The starting design is a 66-residue minibinder that rests its first and third helices against a largely loop-built surface of a bacterial DUF1569 domain-containing protein.

Target: MKRTILNKELWYSFIAIVKYIPKAIITPQVDGMLFYTPQKQAEFRARVQSITPDSRRVWGTMSVAQMIHHLSLSLGGALGYFTLFDESYWLSRTLFKWILVDFFPEQPKGLRMPLNFIIPHDQSFDFGMEKNLLLDILEKAWATPTEDWGPHPMFGKMSSKQWGKLALIHVDYHLRQFNA

Starting design: MTEEEKKLEALLYKWLQTYQALKKAGKDTSKKAVNEELIKTYKLTDEDFEKVKKWAFDNHGYRIDE

The predicted pose of the binder on its target:
């Protein structure tokens, strides 16, 4: 029958959501459909192309190659570049998707990393290969109708607007992390 | 992160790689199958595997044994 599933992820997600509410109120909203415009395509392509192995990290602990790989994981599963497993549950596909993707204008701090997206502290990646892969994934995303994308491993099936908003927020956040 | 925590996160990453390898090979990708392959490949003790299970739940909210 119905079970109360209280785990550390749900508790930390709840805390992160509550702490972010004041900032969400003052932060400008993001239209996810902008991700698919020629202007944003050109902007993000240029920003990714500008990254070098020597790009300076502004915050966080990831190397530049780890950050690029992280972005590739976030979009690439739905586009067939990675085999990701479903870690979603009823609340993540409903309430949390609505709050974190539809309602919040940016990614709140303190959200736990989904299992599919972890990168070990000392994991290395080839910068050139990772940069080329991310550019391929972005071009695939812009060339593929979102109805043909697979589900998000945490949020399940998402609309064009939801995917676009997640991509805008997430890609912009990590590019800014390296001054790009 | 402590050295123990780094080891557990690395093993969890290997769990993901094991899942992907089984899927690519067209093999069973149930949690049981992935766990058995992980334990065999990396020669995990029962204690090691219990620590990985706890780490996955505590830090990522995911139960690799269910």
């Amino acid at each position: 029958m119905k079970r109360t599933i209280l785990n550390k992820e749900l508790w930390y997600s709840f805390i992160a959501i509550v702490k972010y509410i004041p900032k969400a109120i003052i932060t400008p909203q993001v239209d996810g459909m902008l991700f698919y415009t020629p202007q944003k395509q050109a902007e993000f392509r240029a920003r990714v192309q500008s990254i070098t192995p020597d790009s300076r990290r502004v915050w966080g602990t990831m190397s530049v190659a780890q950050m690029i790989h992280h972005l590739s994981l976030s979009l690439g599963g739905a586009l067939g570049y990675f085999t990701l497993f479903d870690e979603s549950y009823w609340l993540s596909r409903t309430l949390f998707k609505w709050i974190l993707v539809d309602f919040f204008p940016e990614q709140p701090k303190g959200l736990r990393m989904p299992l599919n997206f972890i990168i070990p502290h000392d994991q290395s990646f080839d910068f050139g290969m990772e940069k080329n892969l991310l550019l391929d994934i972005l071009e695939k995303a812009w060339a593929t109708p979102t109805e043909d994308w697979g589900p998000h491993p945490m949020f399940g099936k998402m609309s064009s607007k939801q995917w676009g908003k997640l991509a805008l927020i997430h890609v912009d956040y990590h590019l800014r992390q390296f001054n790009a | 992160m402590t050295e123990e925590e780094k080891k557990l996160e690395a093993l969890l990453y290997k769990w993901l790689q094991t899942y992907q390898a089984l899927k690519k090979a067209g093999k069973d990708t149930s949690k049981k199958a992935v766990n058995e392959e992980l334990i065999k490949t990396y020669k995990l003790t029962d204690e090691d595997f219990e620590k990985v299970k706890k780490w996955a739940f505590d830090n990522h909210g995911y139960r690799i044994d269910e």

Binder L12, Y13, W15, L16 and Y19, all in helix 1, cover a nonpolar stretch formed by target F85, L115, I118 and P120. Binder H60 in helix 3 and Y62 in the following loop also meet target L115. All structures and binding outcomes here come from computation, and none is measured. Each candidate makes one change to the working design, the best binder so far.

Q: Binder Y13 lies against target I118, P120 and Q123. What does Y13R do?

A: Predicted affinity is lower, and the candidate cannot be placed reliably on the target. A flexible, charged arginine probably suits this mostly nonpolar spot less well than an aromatic ring.

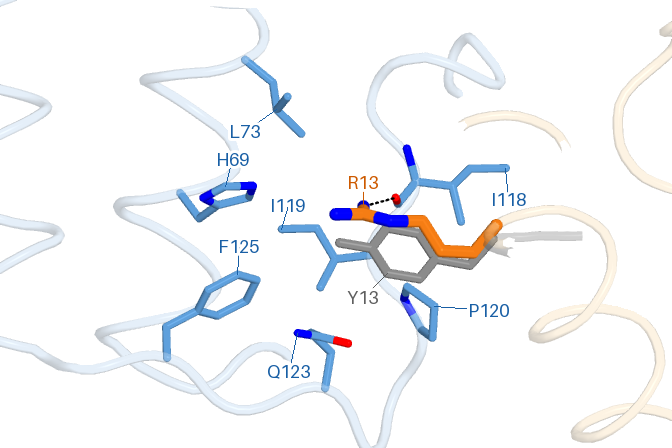
Y13R near target I118, P120 and Q123, with the old side chain gray, the new one orange and target residues blue. Only one of the repeated predictions is pictured each time, with dashes for its possible hydrogen bonds; the discussion ignores those that don't recur across predictions.

Q: How does Y13Q, which offers those same target residues a neutral amide, compare?

A: It ranks far lower, again with an uncertain binding arrangement. Glutamine is uncharged, so losing the ring's nonpolar surface seems a likelier shared cause than charge.

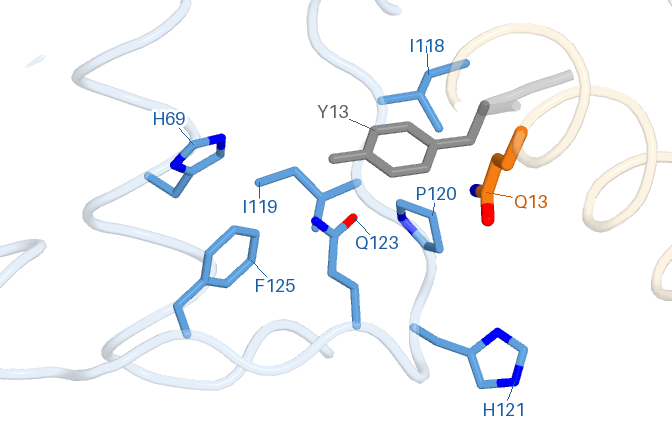
Y13Q beside target I118, P120 and Q123.

Q: Binder L12 touches target L115 and I118. What happens with L12F?

A: The candidate is predicted to bind far worse. Its contacts are unresolved, but the rigid ring may need more room than the site allows.

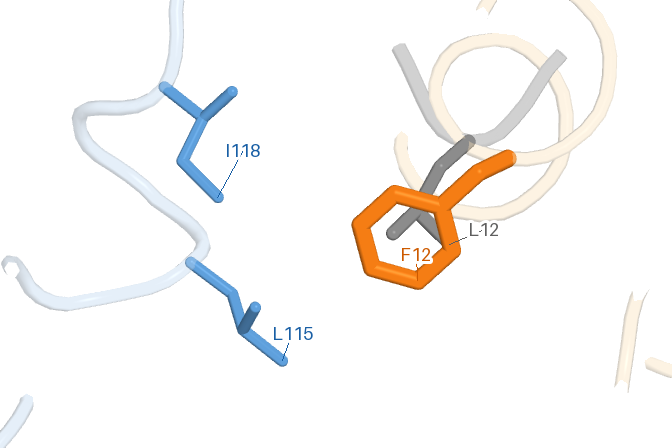
L12F with target L115 and I118.

Q: And L12A, which points a methyl group toward that same target pair?

A: Predicted affinity is far higher, and this becomes the working design. A12 only grazes the pair, but binder M1 now reaches target H121, while binder E9 meets target P120 and hydrogen-bonds to the H121 backbone. Removing bulk plausibly lets helix 1 settle against this loop.

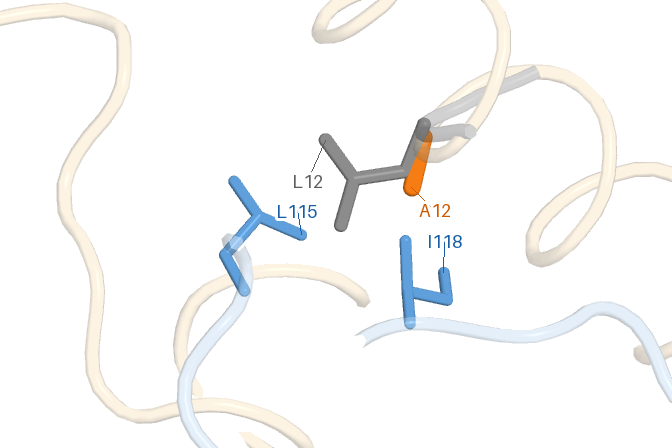
L12A with target L115 and I118.

Q: Binder L16 now contacts target F85 and N116. How does L16V fare?

A: It ranks higher and is carried forward. V16 keeps target F85 and exchanges polar N116 for nonpolar L115, probably a closer match for a compact hydrophobic side chain. The gain comes despite binder F57 losing contact with target E9.

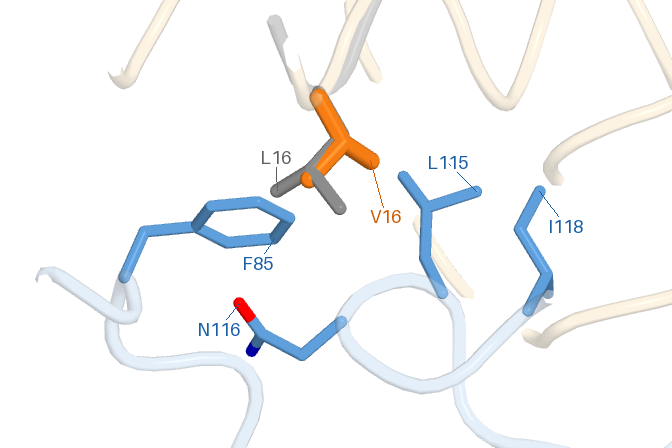
L16V among target F85, L115, N116 and I118.

Q: Farther along helix 1, Q20 just brushes target T83 and L84. What comes of Q20F?

A: The change is predicted to be very harmful and leaves no dependable picture of the complex. Phenylalanine may crowd the target loop, and it cannot hydrogen-bond to the backbone there as glutamine can.

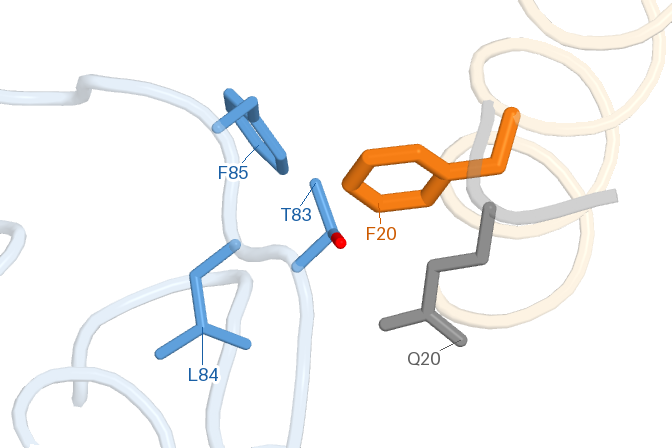
Q20F near target T83, L84 and F85.

Q: Binder A56, in helix 3, has no consistent contact with the target. What is the effect of A56I?

A: It is predicted to be helpful and joins the working design. I56 reaches target L115, likely filling out the hydrophobic packing around it. Binder E9 also gains packing against target H121.

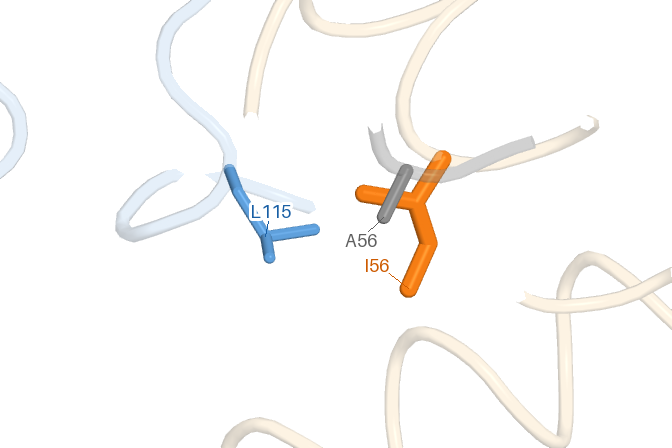
A56I with target L115.

Q: Binder E9, in helix 1, rests on target P120 and H121, hydrogen-bonding to the histidine's backbone and side chain. What about E9L?

A: This candidate ranks lower. L9 retains only target P120, and binder M1, Q20 and W55 lose contacts, although binder N59 gains a hydrogen bond to target R112. The likely cost is that leucine cannot replace glutamate's hydrogen bonds.

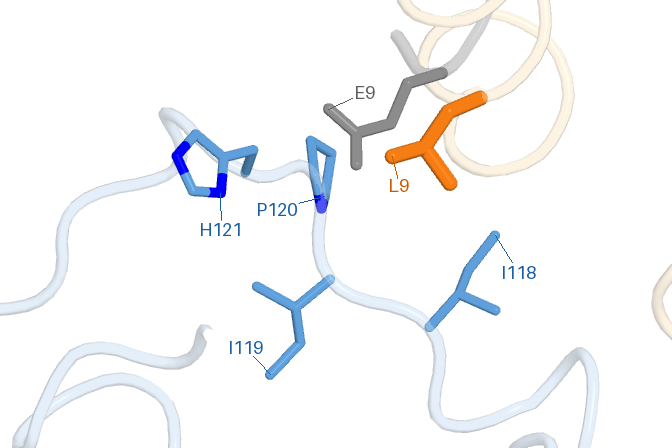
E9L beside target P120 and H121.

Q: In helix 3, binder F57 leans on target I5. Where does F57D rank?

A: About level with the working design, which stays as it is. D57 merely skims target K8, suggesting that the ring's contact contributes little.

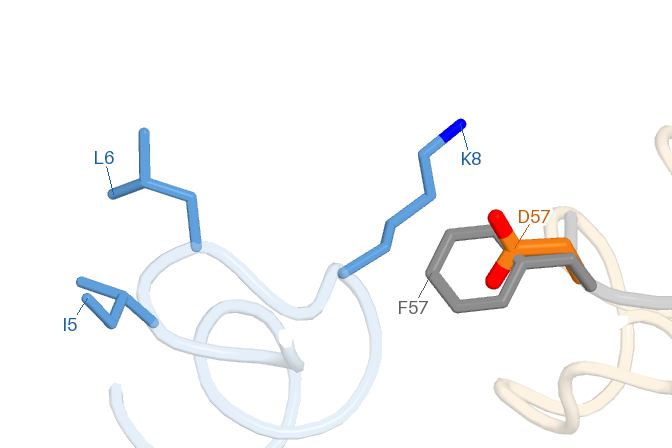
F57D near target I5, L6 and K8.

Q: Binder A12 makes light contact with target L115 and I118. What does A12W do?

A: Predicted affinity is far lower, with no trustworthy placement of the binder. Together with leucine and phenylalanine, tryptophan points to a tight space that favors a small residue.

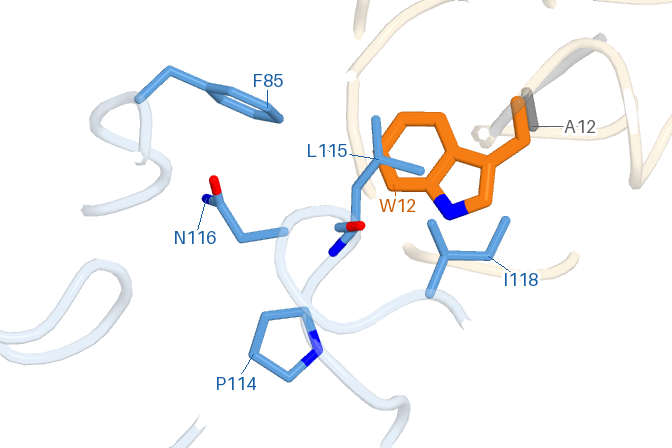
A12W laid onto the earlier design's pose, near target P114, L115 and I118.

Q: What if F57I replaces the ring beside target I5 with a branched hydrocarbon?

A: The change is predicted to be harmless, but brings no clear gain and is not kept. I57 has no lasting target contact, another sign that this position matters little.

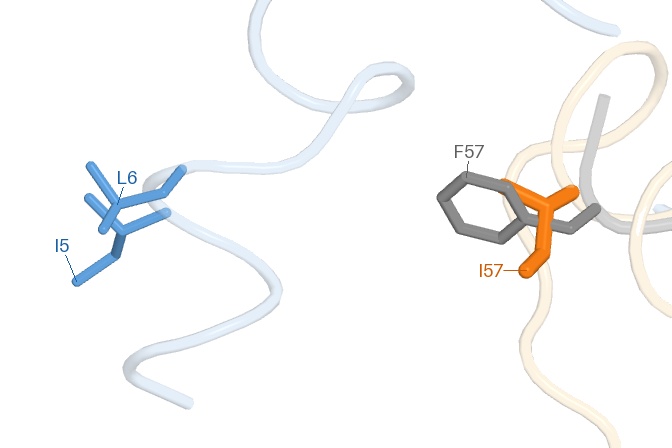
F57I near target I5 and L6.

Q: Next door, binder D58 hydrogen-bonds through its backbone to target R112. How does D58L turn out?

A: It is predicted to bind worse. L58 touches target K8 instead, while binder M1 loses target H121, and binder E9 loses target P120 and its bond to the H121 backbone. These distant losses suggest the whole binder shifts.

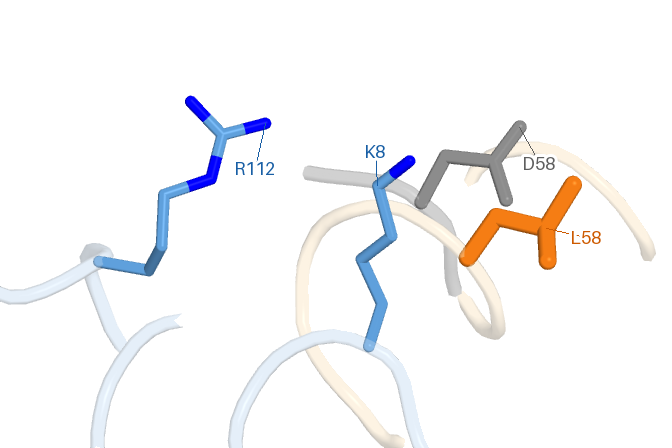
D58L with target K8 and R112.

Q: Binder Y13 now sits against target I118 and P120. What follows from Y13V?

A: The candidate ranks lower. Valine touches both residues too, so the contacts alone do not explain the drop. Tyrosine may simply cover them more fully.

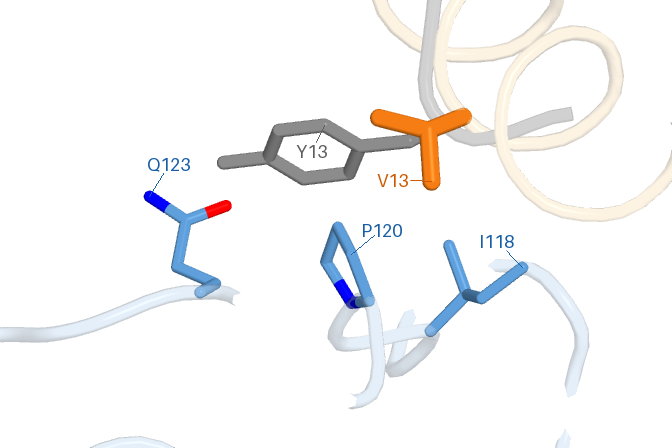
Y13V beside target I118, P120 and Q123.

Q: Binder loop residue Y62 spans target F85, E87 and L115. How does Y62I compare?

A: It is predicted to bind far worse. I62 keeps target E87 and L115 but loses F85. Binder V16 also loses target F85, and binder W55 loses target I118, though binder H60 adds packing against target M113. The ring's reach probably helps hold this hydrophobic cluster together.

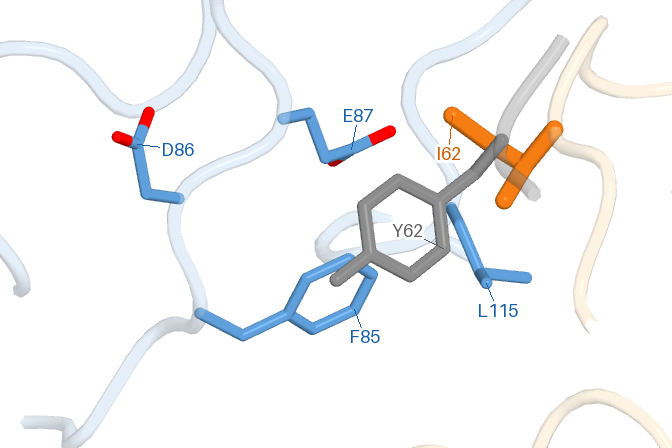
Y62I among target F85, E87 and L115.

Q: Binder I56 contacts target L115. What happens when I56L substitutes its isomer?

A: Predicted affinity is far lower. L56 still touches target L115, but binder W15 no longer does. Binder W55 also loses target I118, and binder D58 its bond to target R112. With size unchanged, the different branching likely disturbs how the helices sit.

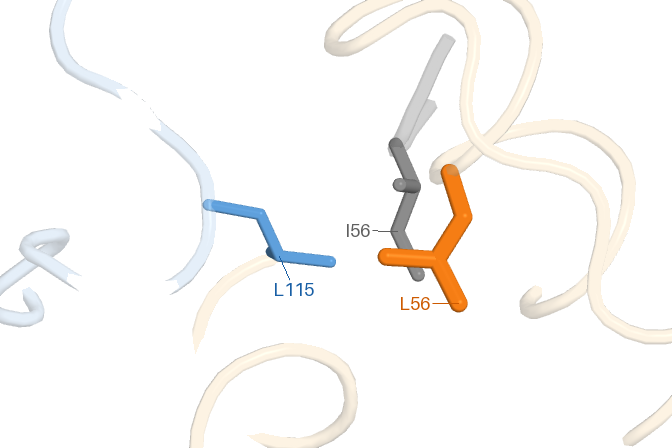
I56L with target L115.

The best design overall combines L12A, L16V and A56I. It ranks far higher than the start, and its interface is predicted with confidence.

Final design: MTEEEKKLEALAYKWVQTYQALKKAGKDTSKKAVNEELIKTYKLTDEDFEKVKKWIFDNHGYRIDE

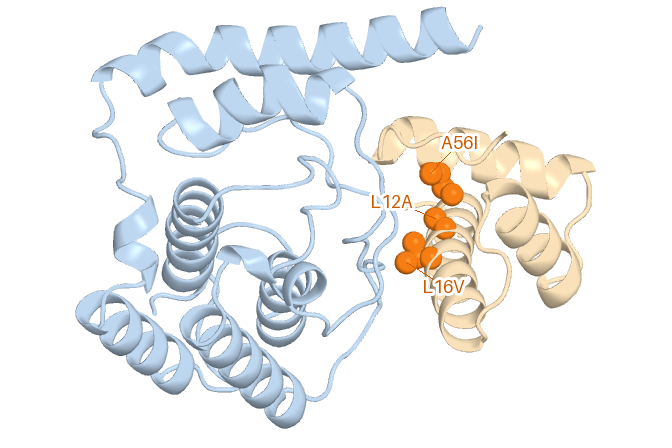
The final complex, with the target pale blue, the binder pale orange and the side chains changed by L12A, L16V and A56I as orange spheres.

Q: What does this target want from a binder?

A: The predictions favor closely fitted nonpolar cover over target F85, L115, I118 and P120. On the binder, that means tyrosine at 13 and 62, small alanine at 12, compact valine at 16 and beta-branched isoleucine at 56. Binder W15, Y19, W55 and H60 share this surface, though no candidate tests them.

Around that core, the predictions favor keeping polar binder residues: E9 for hydrogen bonds to target H121, Q20 for the target T83 backbone, and D58 near target R112. Binder position 57 tolerates both charged and aliphatic replacements. The changes to avoid are bulk at 12, loss of the ring at 13 or 62, leucine at 56, and hydrophobic replacements at 9, 20 or 58.